The binder discussed here covers a mostly helical face of the nucleotide-binding protein PINc from the Microgenomates group, along with a neighbouring loop. That surface mixes nonpolar side chains with glutamates, lysines and arginines, and the 76-residue minibinder meets it with two helices and the loop between them. All structures and binding effects below are computed predictions, not laboratory measurements.

Target sequence: MAGIIRVILDTNVLISGLFGIKNSASAKILIAVRNQKFILVNSPEILEEIAEVINRERIVKITKMNKAERKKFMEELIGRSEVTSGRKLSKSGGRDEKDDKFLACAYEAHADYIVTGDKDLLVLKEYGYTKIVSPKEFTEFMSL

Starting binder: MSEEVRERLREMREARRRFEDIAERARREGGDDDAPPDPDDPFPYGSPRYRRLVQAFKAELLILLEKLIDALEEEQ

Predicted structure:
């Protein structure tokens, strides 16, 4: 319990873990979620995006998940997640950071990591108490 | 975007607003009324009251997300 980390996954990282690409960083991370190796944190906005993306026709053709399986995935995901209230970042004077749902979620939950392939997030390296790392960097950190 | 998808998204936003309001009030009752929310506060799910609110919200959110999936599939 003490020392277990809080982690936010970029939607693309999470969904890519369902593609069946053996030994990919995203696949290893999804396995780690299922094995509760870290505390996954989500917000309502992040969960909404996951539901939308997993339902896209192109994604369904890749994952081959039917509607019941997609609903079951969401049920399991929510059950394993800590869910924030969805508080927005404090008003920082209209800074041009694109009120990114992942940054807001990380700040509210005091997350240790955001795992993303998004270069615009990665360039920040950190946000408050949260480190921003690539899937590969995260799998190396966690010895996955 | 179909009218049903729009309605499901509206329901999602309303549920989020209600939970945010409840969480904000719970935080205020436990502390100084004049203090702004502190982003450095420990993650609030530690209190029994907040944990119950989070559990109820997660259940509602799941129902709404399942309805959203239904609506999105019908749109296709």
């Amino acid at each position: 319990m003490a020392g277990i980390i809080r982690v936010i996954l970029d939607t693309n990282v999470l969904i890519s873990g369902l593609f069946g690409i053996k030994n990919s960083a995203s696949a290893k991370i999804l396995i780690a979620v299922r094995n509760q190796k870290f505390i996954l944190v989500n917000s309502p906005e992040i969960l909404e995006e996951i539901a939308e993306v997993i339902n896209r026709e192109r994604i369904v053709k890749i994952t081959k998940m039917n509607k019941a399986e997609r609903k079951k995935f969401m049920e399991e995901l929510i059950g394993r997640s800590e869910v924030t209230s969805g508080r927005k970042l404090s008003k920082s004077g209209g800074r041009d950071e694109k009120d990114d749902k992942f940054l807001a979620c990380a700040y509210e939950a005091h997350a240790d990591y955001i795992v993303t392939g998004d270069k615009d997030l990665l360039v920040l390296k950190e946000y408050g108490y949260t480190k921003i790392v690539s899937p590969k960097e995260f799998t190396e950190f966690m010895s996955l | 975007m179909s009218e049903e998808v729009r309605e499901r998204l509206r329901e999602m936003r309303e549920a989020r607003r209600r939970f945010e309001d409840i969480a904000e009030r719970a935080r205020r009752e436990g502390g100084d009324d004049d203090a702004p929310p502190d982003p450095d506060d420990p993650f609030p799910y530690g209190s029994p009251r907040y944990r119950r609110l989070v559990q109820a919200f997660k259940a509602e959110l799941l129902i709404l997300l399942e309805k959203l999936i239904d609506a999105l599939e019908e749109e296709q």

At the start, binder helix 1 lies against target P44, E48 and S85. Helix 2 puts F57, L61, L62 and L65 on a patch formed by target P44, L47, I78 and V83, while its D70 and E73 pair with a basic cluster, target K67, R70 and K71. Every swap is in the binder, and each design is built on and compared with the template, meaning the best design so far.

## Design 1: L9→F

L9, in helix 1, rests against target E48. Introduced into the binder, L9→F gives a predicted affinity that is essentially conserved. The ring sits on the same glutamate, so the added bulk seems to find nothing new to hold. The starting binder remains the template.

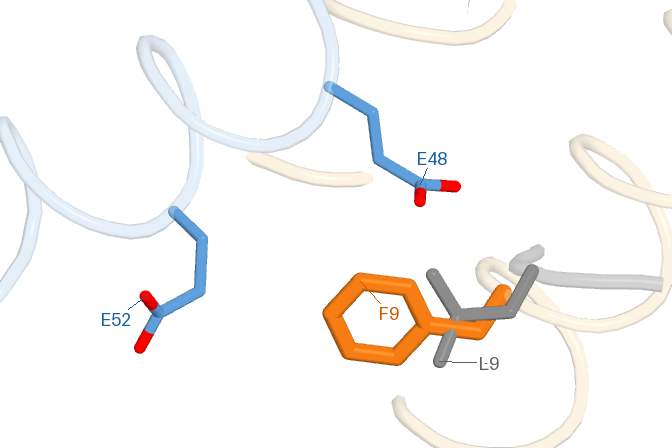
L9→F beside target E48 and E52, with the old side chain in gray, the new one in orange and target residues in blue. The close-ups each come from a single predicted structure, whose polar contacts are dashed; the text goes by what most predictions agree on, which may be fewer bonds.

## Design 2: R16→E

This swap reverses a charge in helix 1, where R16 leans on target P44. Relative to the template, modelled binding is about unchanged. E16 still touches P44, and binder R13 picks up a salt bridge to target E48, while F57 and L61 lose some packing. Those shifts may offset one another, and R16 stays.

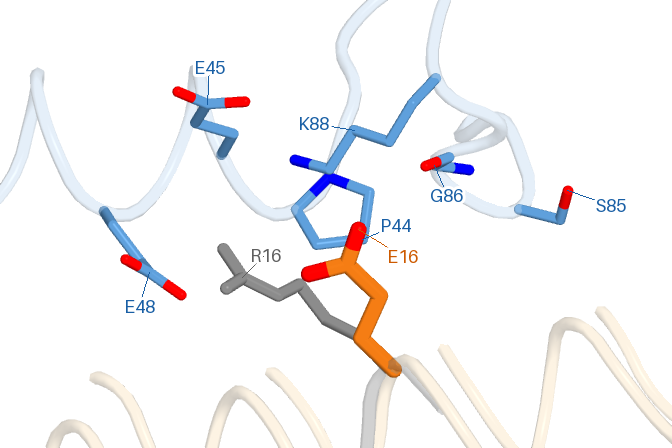
R16→E with target P44, E45, E48, S85, G86 and K88.

## Design 3: L68→K

L68, in helix 2, only grazes target E48 and A51. With L68→K in place, the target is predicted to be engaged far worse than by the template. No reliable bound arrangement emerges, so there are no new contacts to inspect. A lysine near glutamates looks attractive on paper, but the leucine may help hold the binder's helices together, a job a charged group does poorly.

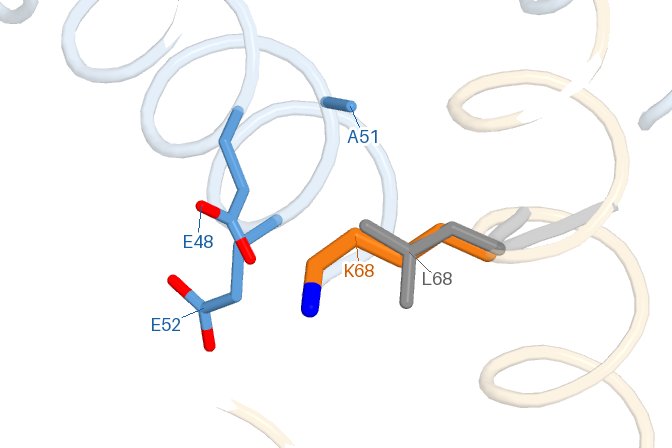
L68→K near target E48, A51 and E52.

## Design 4: E20→P/L62→P

E20 in helix 1 brushes target S85 and R87, and L62 in helix 2 sits against target E75 and I78. Swapping in both prolines is expected to leave a much weaker binder. The complex cannot be placed with confidence. Proline lacks the backbone NH that a helix needs for hydrogen bonding, so distortion is the likely cause, though either swap or both could be responsible.

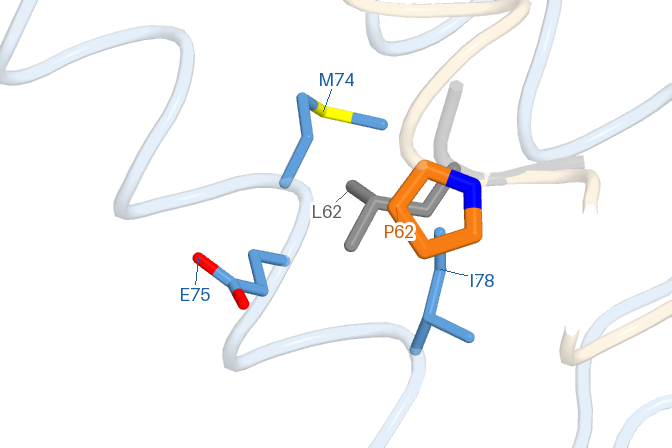
L62→P with target M74, E75 and I78.

## Design 5: A23→M/L68→I

A23 in helix 1 has no consistent target contact, and L68 lies at the fringe of target E48 and A51. The pair, compared with the template, is predicted to reduce affinity sharply.

M23 just reaches target S85, and I68 makes no lasting contact. Binder L61 also leaves target L47, and E73 loses its salt bridge to target K67. A bulkier residue at 23 or a β-branched one at 68 could disturb how the helices sit, but the effects cannot be separated.

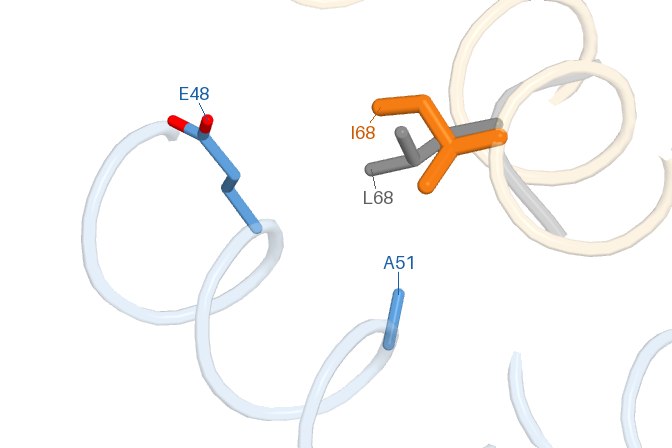
L68→I beside target E48 and A51.

## Design 6: L9→W

Here L9, which contacts target E48, becomes the largest aromatic residue. After L9→W, the computed affinity is higher, and this design becomes the template.

W9 lies on target E52, a helical turn further along. Binder R16 gains a salt bridge to target E45, and F19 and E20 reach target P44, although M12 leaves target E48 and F57 and K58 leave target V83. Since phenylalanine made no real difference, the benefit probably comes from the indole's longer reach and the accompanying repacking.

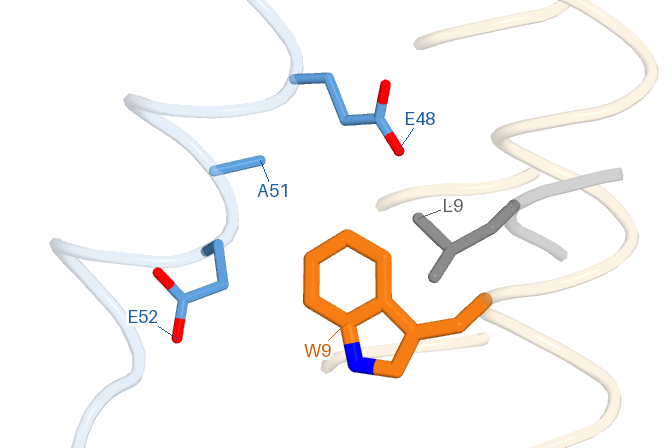
L9→W with target E48, A51 and E52.

## Design 7: L62→W/L65→V

In the new template, helix 2 has L62 against target E75 and I78, and L65 against target M74. Introduced together, the swaps give a predicted affinity that is roughly conserved. W62 keeps E75 but not I78, and V65 still reaches M74. Binder F57 regains target V83 and E66 forms a salt bridge with target K71, apparently without net benefit. The pair is not adopted.

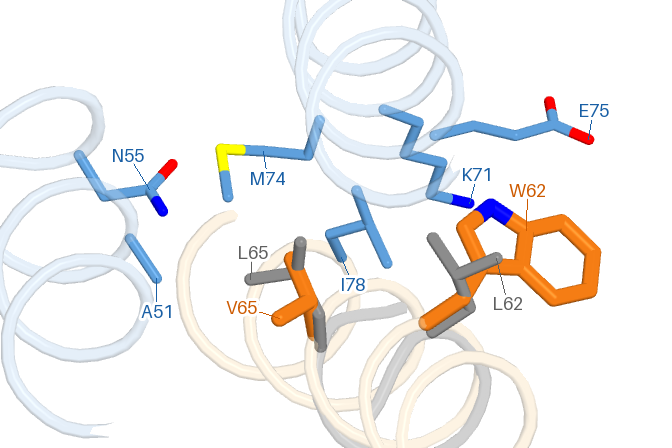
L62→W/L65→V among target A51, N55, K71, M74, E75 and I78.

## Design 8: Y45→F/L65→V

Y45, in the binder's loop, touches target T84 and E108 and hydrogen-bonds to the latter, while L65 meets target M74. Relative to the template, modelled binding improves, and both swaps are carried forward alongside W9.

F45 gives up the hydrogen bond and settles against target V83, T84 and A109. V65 keeps M74, and binder F57 returns to target V83. Losing the hydroxyl plausibly lets the ring occupy a less polar spot. Still, neither swap is tested alone, so the gain belongs to the pair.

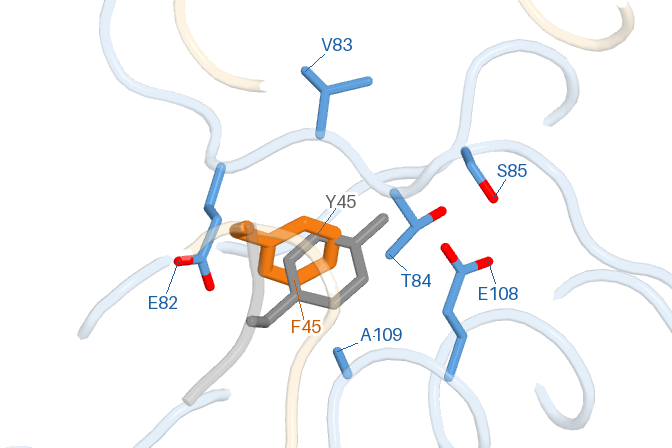
Y45→F with target E82 through S85, E108 and A109.

## Design 9: L62→W/L68→H

L62 contacts target E75 and I78, and L68 now skims target N55. With both swaps in place, the target is expected to be engaged far worse than by the template. The calculation finds no dependable binding geometry. W62 was tolerated in design 7, so suspicion falls on the polar histidine, which fits a structural role for L68 without proving it.

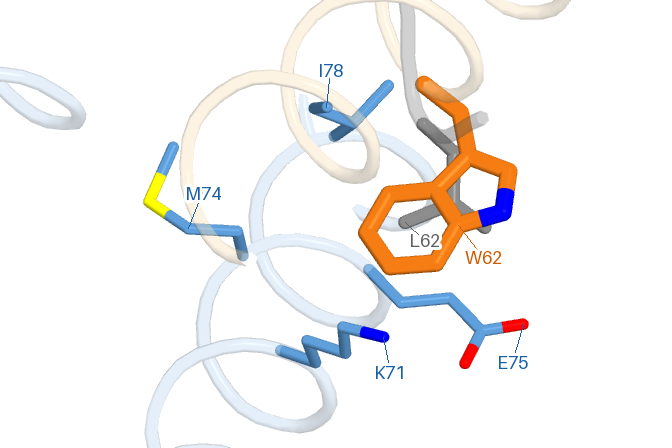
L62→W near target K71, M74, E75 and I78.

## Design 10: E73→D

E73, near the end of helix 2, lies along target K67 and forms a salt bridge with target R70. Swapping in aspartate should leave, by prediction, about as good a binder. D73 keeps K67 but loses the bridge, presumably because it is one methylene shorter. That ion pair seems to contribute little, and the template keeps E73.

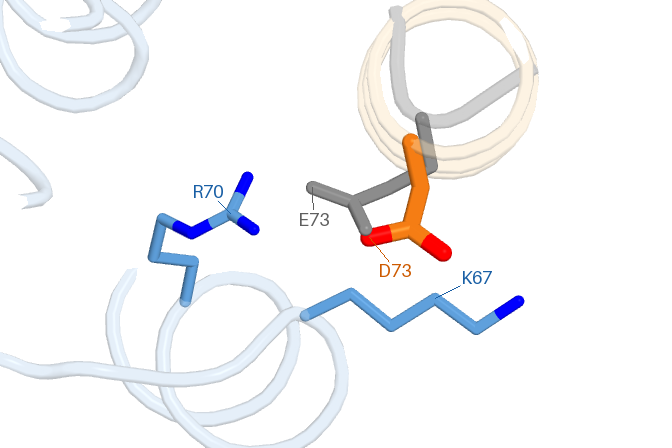
E73→D with target K67 and R70.

## Design 11: L62→W/Q76→R

L62 sits on target E75 and I78, while the terminal Q76 has no stable partner in this template. The pair is predicted to more or less preserve affinity.

W62 lies against target K71 and E75. R76 hydrogen-bonds to the backbone of target N55 and touches target E57, but also approaches the like-charged target R70. Binder K58 loses its hydrogen bond to target I78. Gains and costs may cancel, and neither swap is kept.

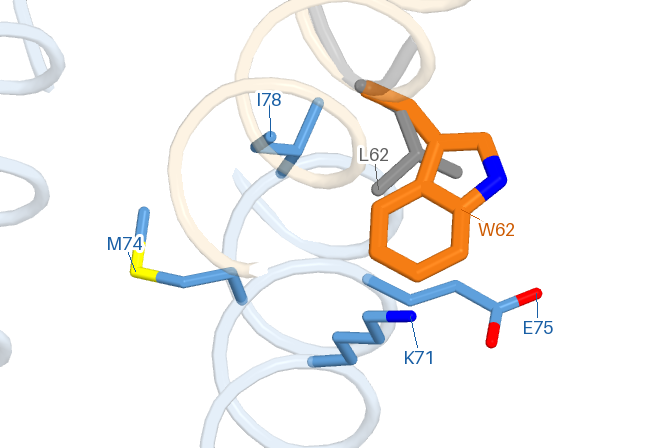
L62→W alongside target K71, M74, E75 and I78.

## Design 12: M12→N/L62→W

M12 in helix 1 makes only glancing contact with target E48 and A51, and L62 again starts on target E75 and I78. After these swaps, the computed affinity is much lower, with no trustworthy pose to examine. Given that two earlier designs tolerate W62, N12 is the likelier cause. Asparagine is polar and a poor helix former, and may remove internal packing that methionine supplies.

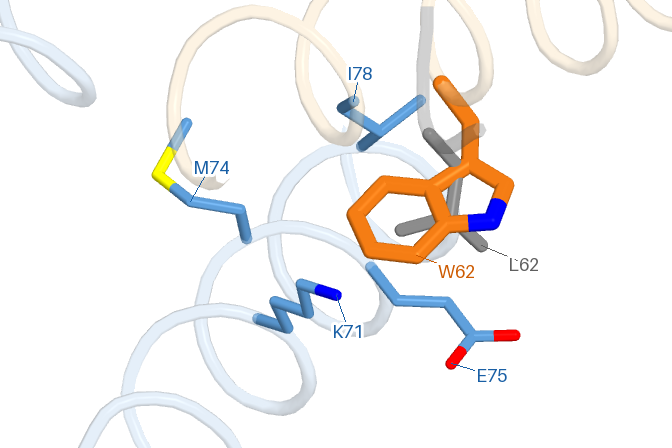
L62→W and target residues K71, M74, E75 and I78.

## Design 13: E20→Q/Y50→H

E20 touches target G86. Y50, in helix 2, rests on target S85 and hydrogen-bonds to the backbones of target V83 and S85. Introduced into the binder, the pair gives a modelled affinity close to the template's.

H50 keeps the V83 bond and contacts target T84 and S85, while Q20 hardly reaches that loop. A new salt bridge from binder D41 to target R87 may compensate for the lost S85 bond. The template stands.

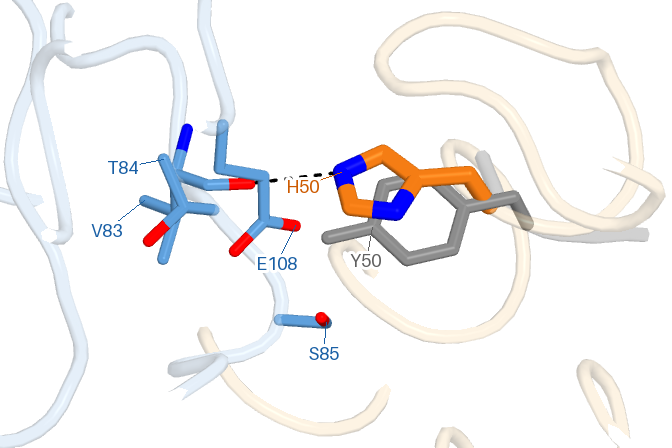
Y50→H with target V83, T84, S85 and E108.

## Design 14: P42→K

P42 lies in the binder's loop and has no regular contact with the target. With lysine there, predicted binding stays level with the template. K42 makes a backbone hydrogen bond to target R6, and binder P37 meets target H110. These peripheral contacts seem to add little, so the swap is not retained.

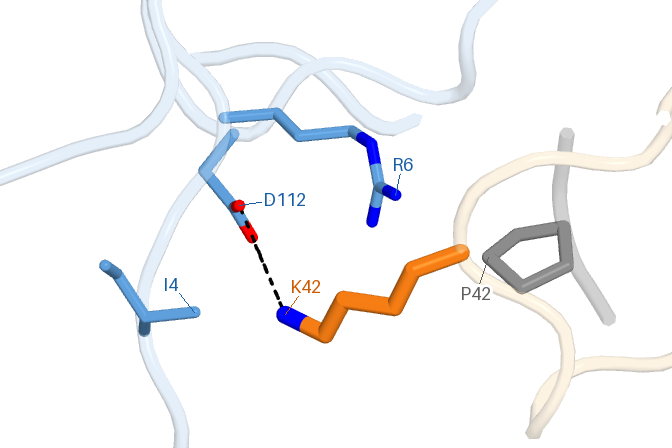
P42→K near target I4, R6 and D112, with the old binder overlaid on the new pose.

## Design 15: R16→Y/F45→M

R16 now lies across target P44 and E45 and forms a salt bridge with target E48. F45 covers target V83, T84 and A109. With both swaps in place, the target is predicted to be engaged worse than by the template.

Y16 touches P44 and E48, trading the salt bridge for a hydrogen bond, though binder R13 now pairs with E48. M45 retains only T84. A flexible methionine probably fills the ring's site less well, but the loss could come from either position.

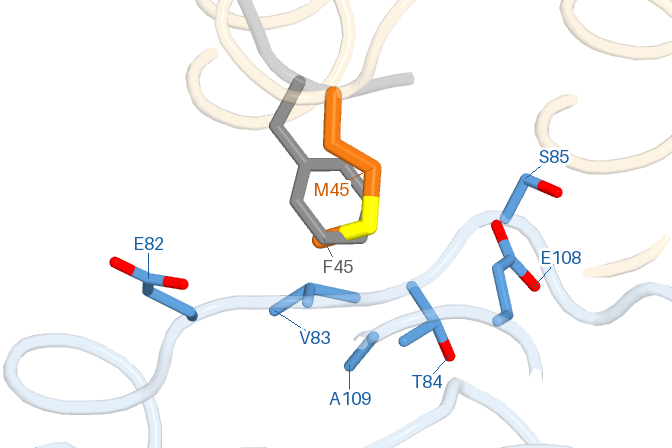
F45→M with target E82 through S85, E108 and A109.

## Design 16: E20→Q

This time E20, which contacts target G86, changes alone. Swapping in glutamine is expected to leave a binder of about equal strength. Q20 hydrogen-bonds to the G86 backbone, while binder R16 shifts its packing from target E45 to E48. Together with design 13, this suggests that the charge at 20 matters little. E20 stays.

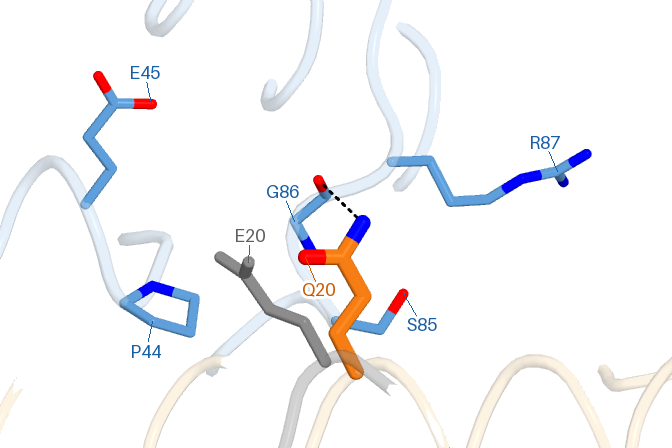
E20→Q among target P44, E45, S85, G86 and R87.

## Design 17: R16→Q/L72→F

R16 engages target P44, E45 and E48, and L72, late in helix 2, rests on target N55. Compared with the template, the pair is predicted to reduce affinity greatly.

Q16 holds only P44, and F72 remains on N55. The lost salt bridge is a tempting explanation, but R16→E was neutral in the starting binder, where that bridge was absent. Either arginine matters more in this template or the larger F72 is costly in a way the contacts do not show.

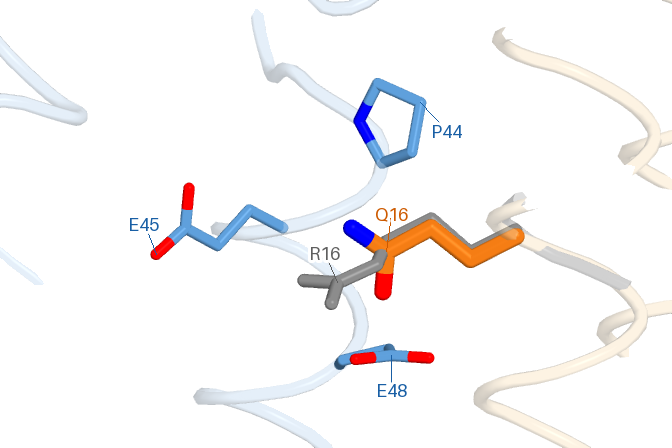
R16→Q with target P44, E45 and E48.

## Design 18: E66→I

E66 in helix 2 lies against target K71 and close to the like-charged target E75. After E66→I, the computed affinity is about the same. I66 keeps the K71 contact and removes the opposed charge, while binder F45 loses target T84. Any repulsion there is probably mild, and the swap is not adopted.

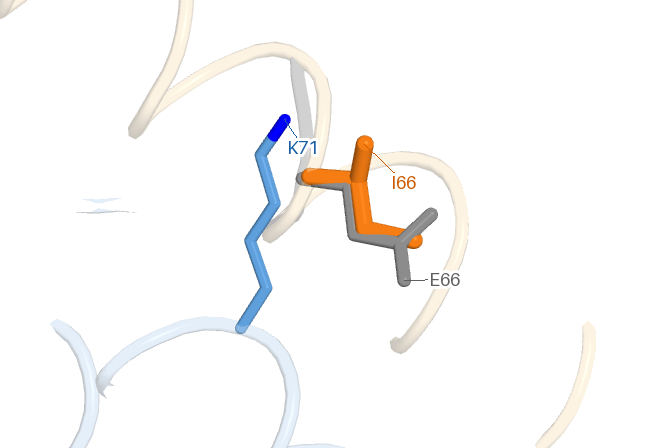
E66→I beside target K71.

## The best design

Design 8 is the best overall. It carries L9→W/Y45→F/L65→V, is predicted to bind better than the start, and has a confidently modelled interface.

Final binder: MSEEVRERWREMREARRRFEDIAERARREGGDDDAPPDPDDPFPFGSPRYRRLVQAFKAELLILVEKLIDALEEEQ

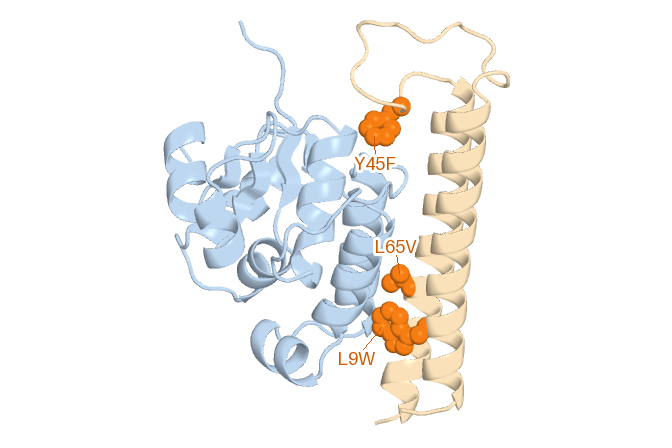
The whole final complex, with the target in pale blue, the binder in pale orange and the side chains of L9→W/Y45→F/L65→V as orange spheres.

## What this target wants

The predictions favor a nonpolar stripe on helix 2, with binder F57, L61, L62 and V65 covering target P44, L47, M74, I78 and V83. Polar groups flank it: binder Y50 and K58 hydrogen-bond to the target backbone, and acidic D70 and E73 face target K67, R70 and K71.

They also favor tryptophan at binder position 9, reaching target E52, and the combination of V65 with a phenylalanine at 45 that sits on target V83, T84 and A109. In that setting R16, next to target E45 and E48, is worth keeping, although its replacements there come only in pairs. Binder positions 20, 42, 66 and 73 each accept a single swap with little predicted effect.

Avoid prolines within the helices, and be wary of changing binder L68, M12 or A23. They have little contact with the target, yet every design that alters one is predicted to bind far worse, with only L68→K tested alone. A residue at the edge of the interface may still be holding the binding surface in shape.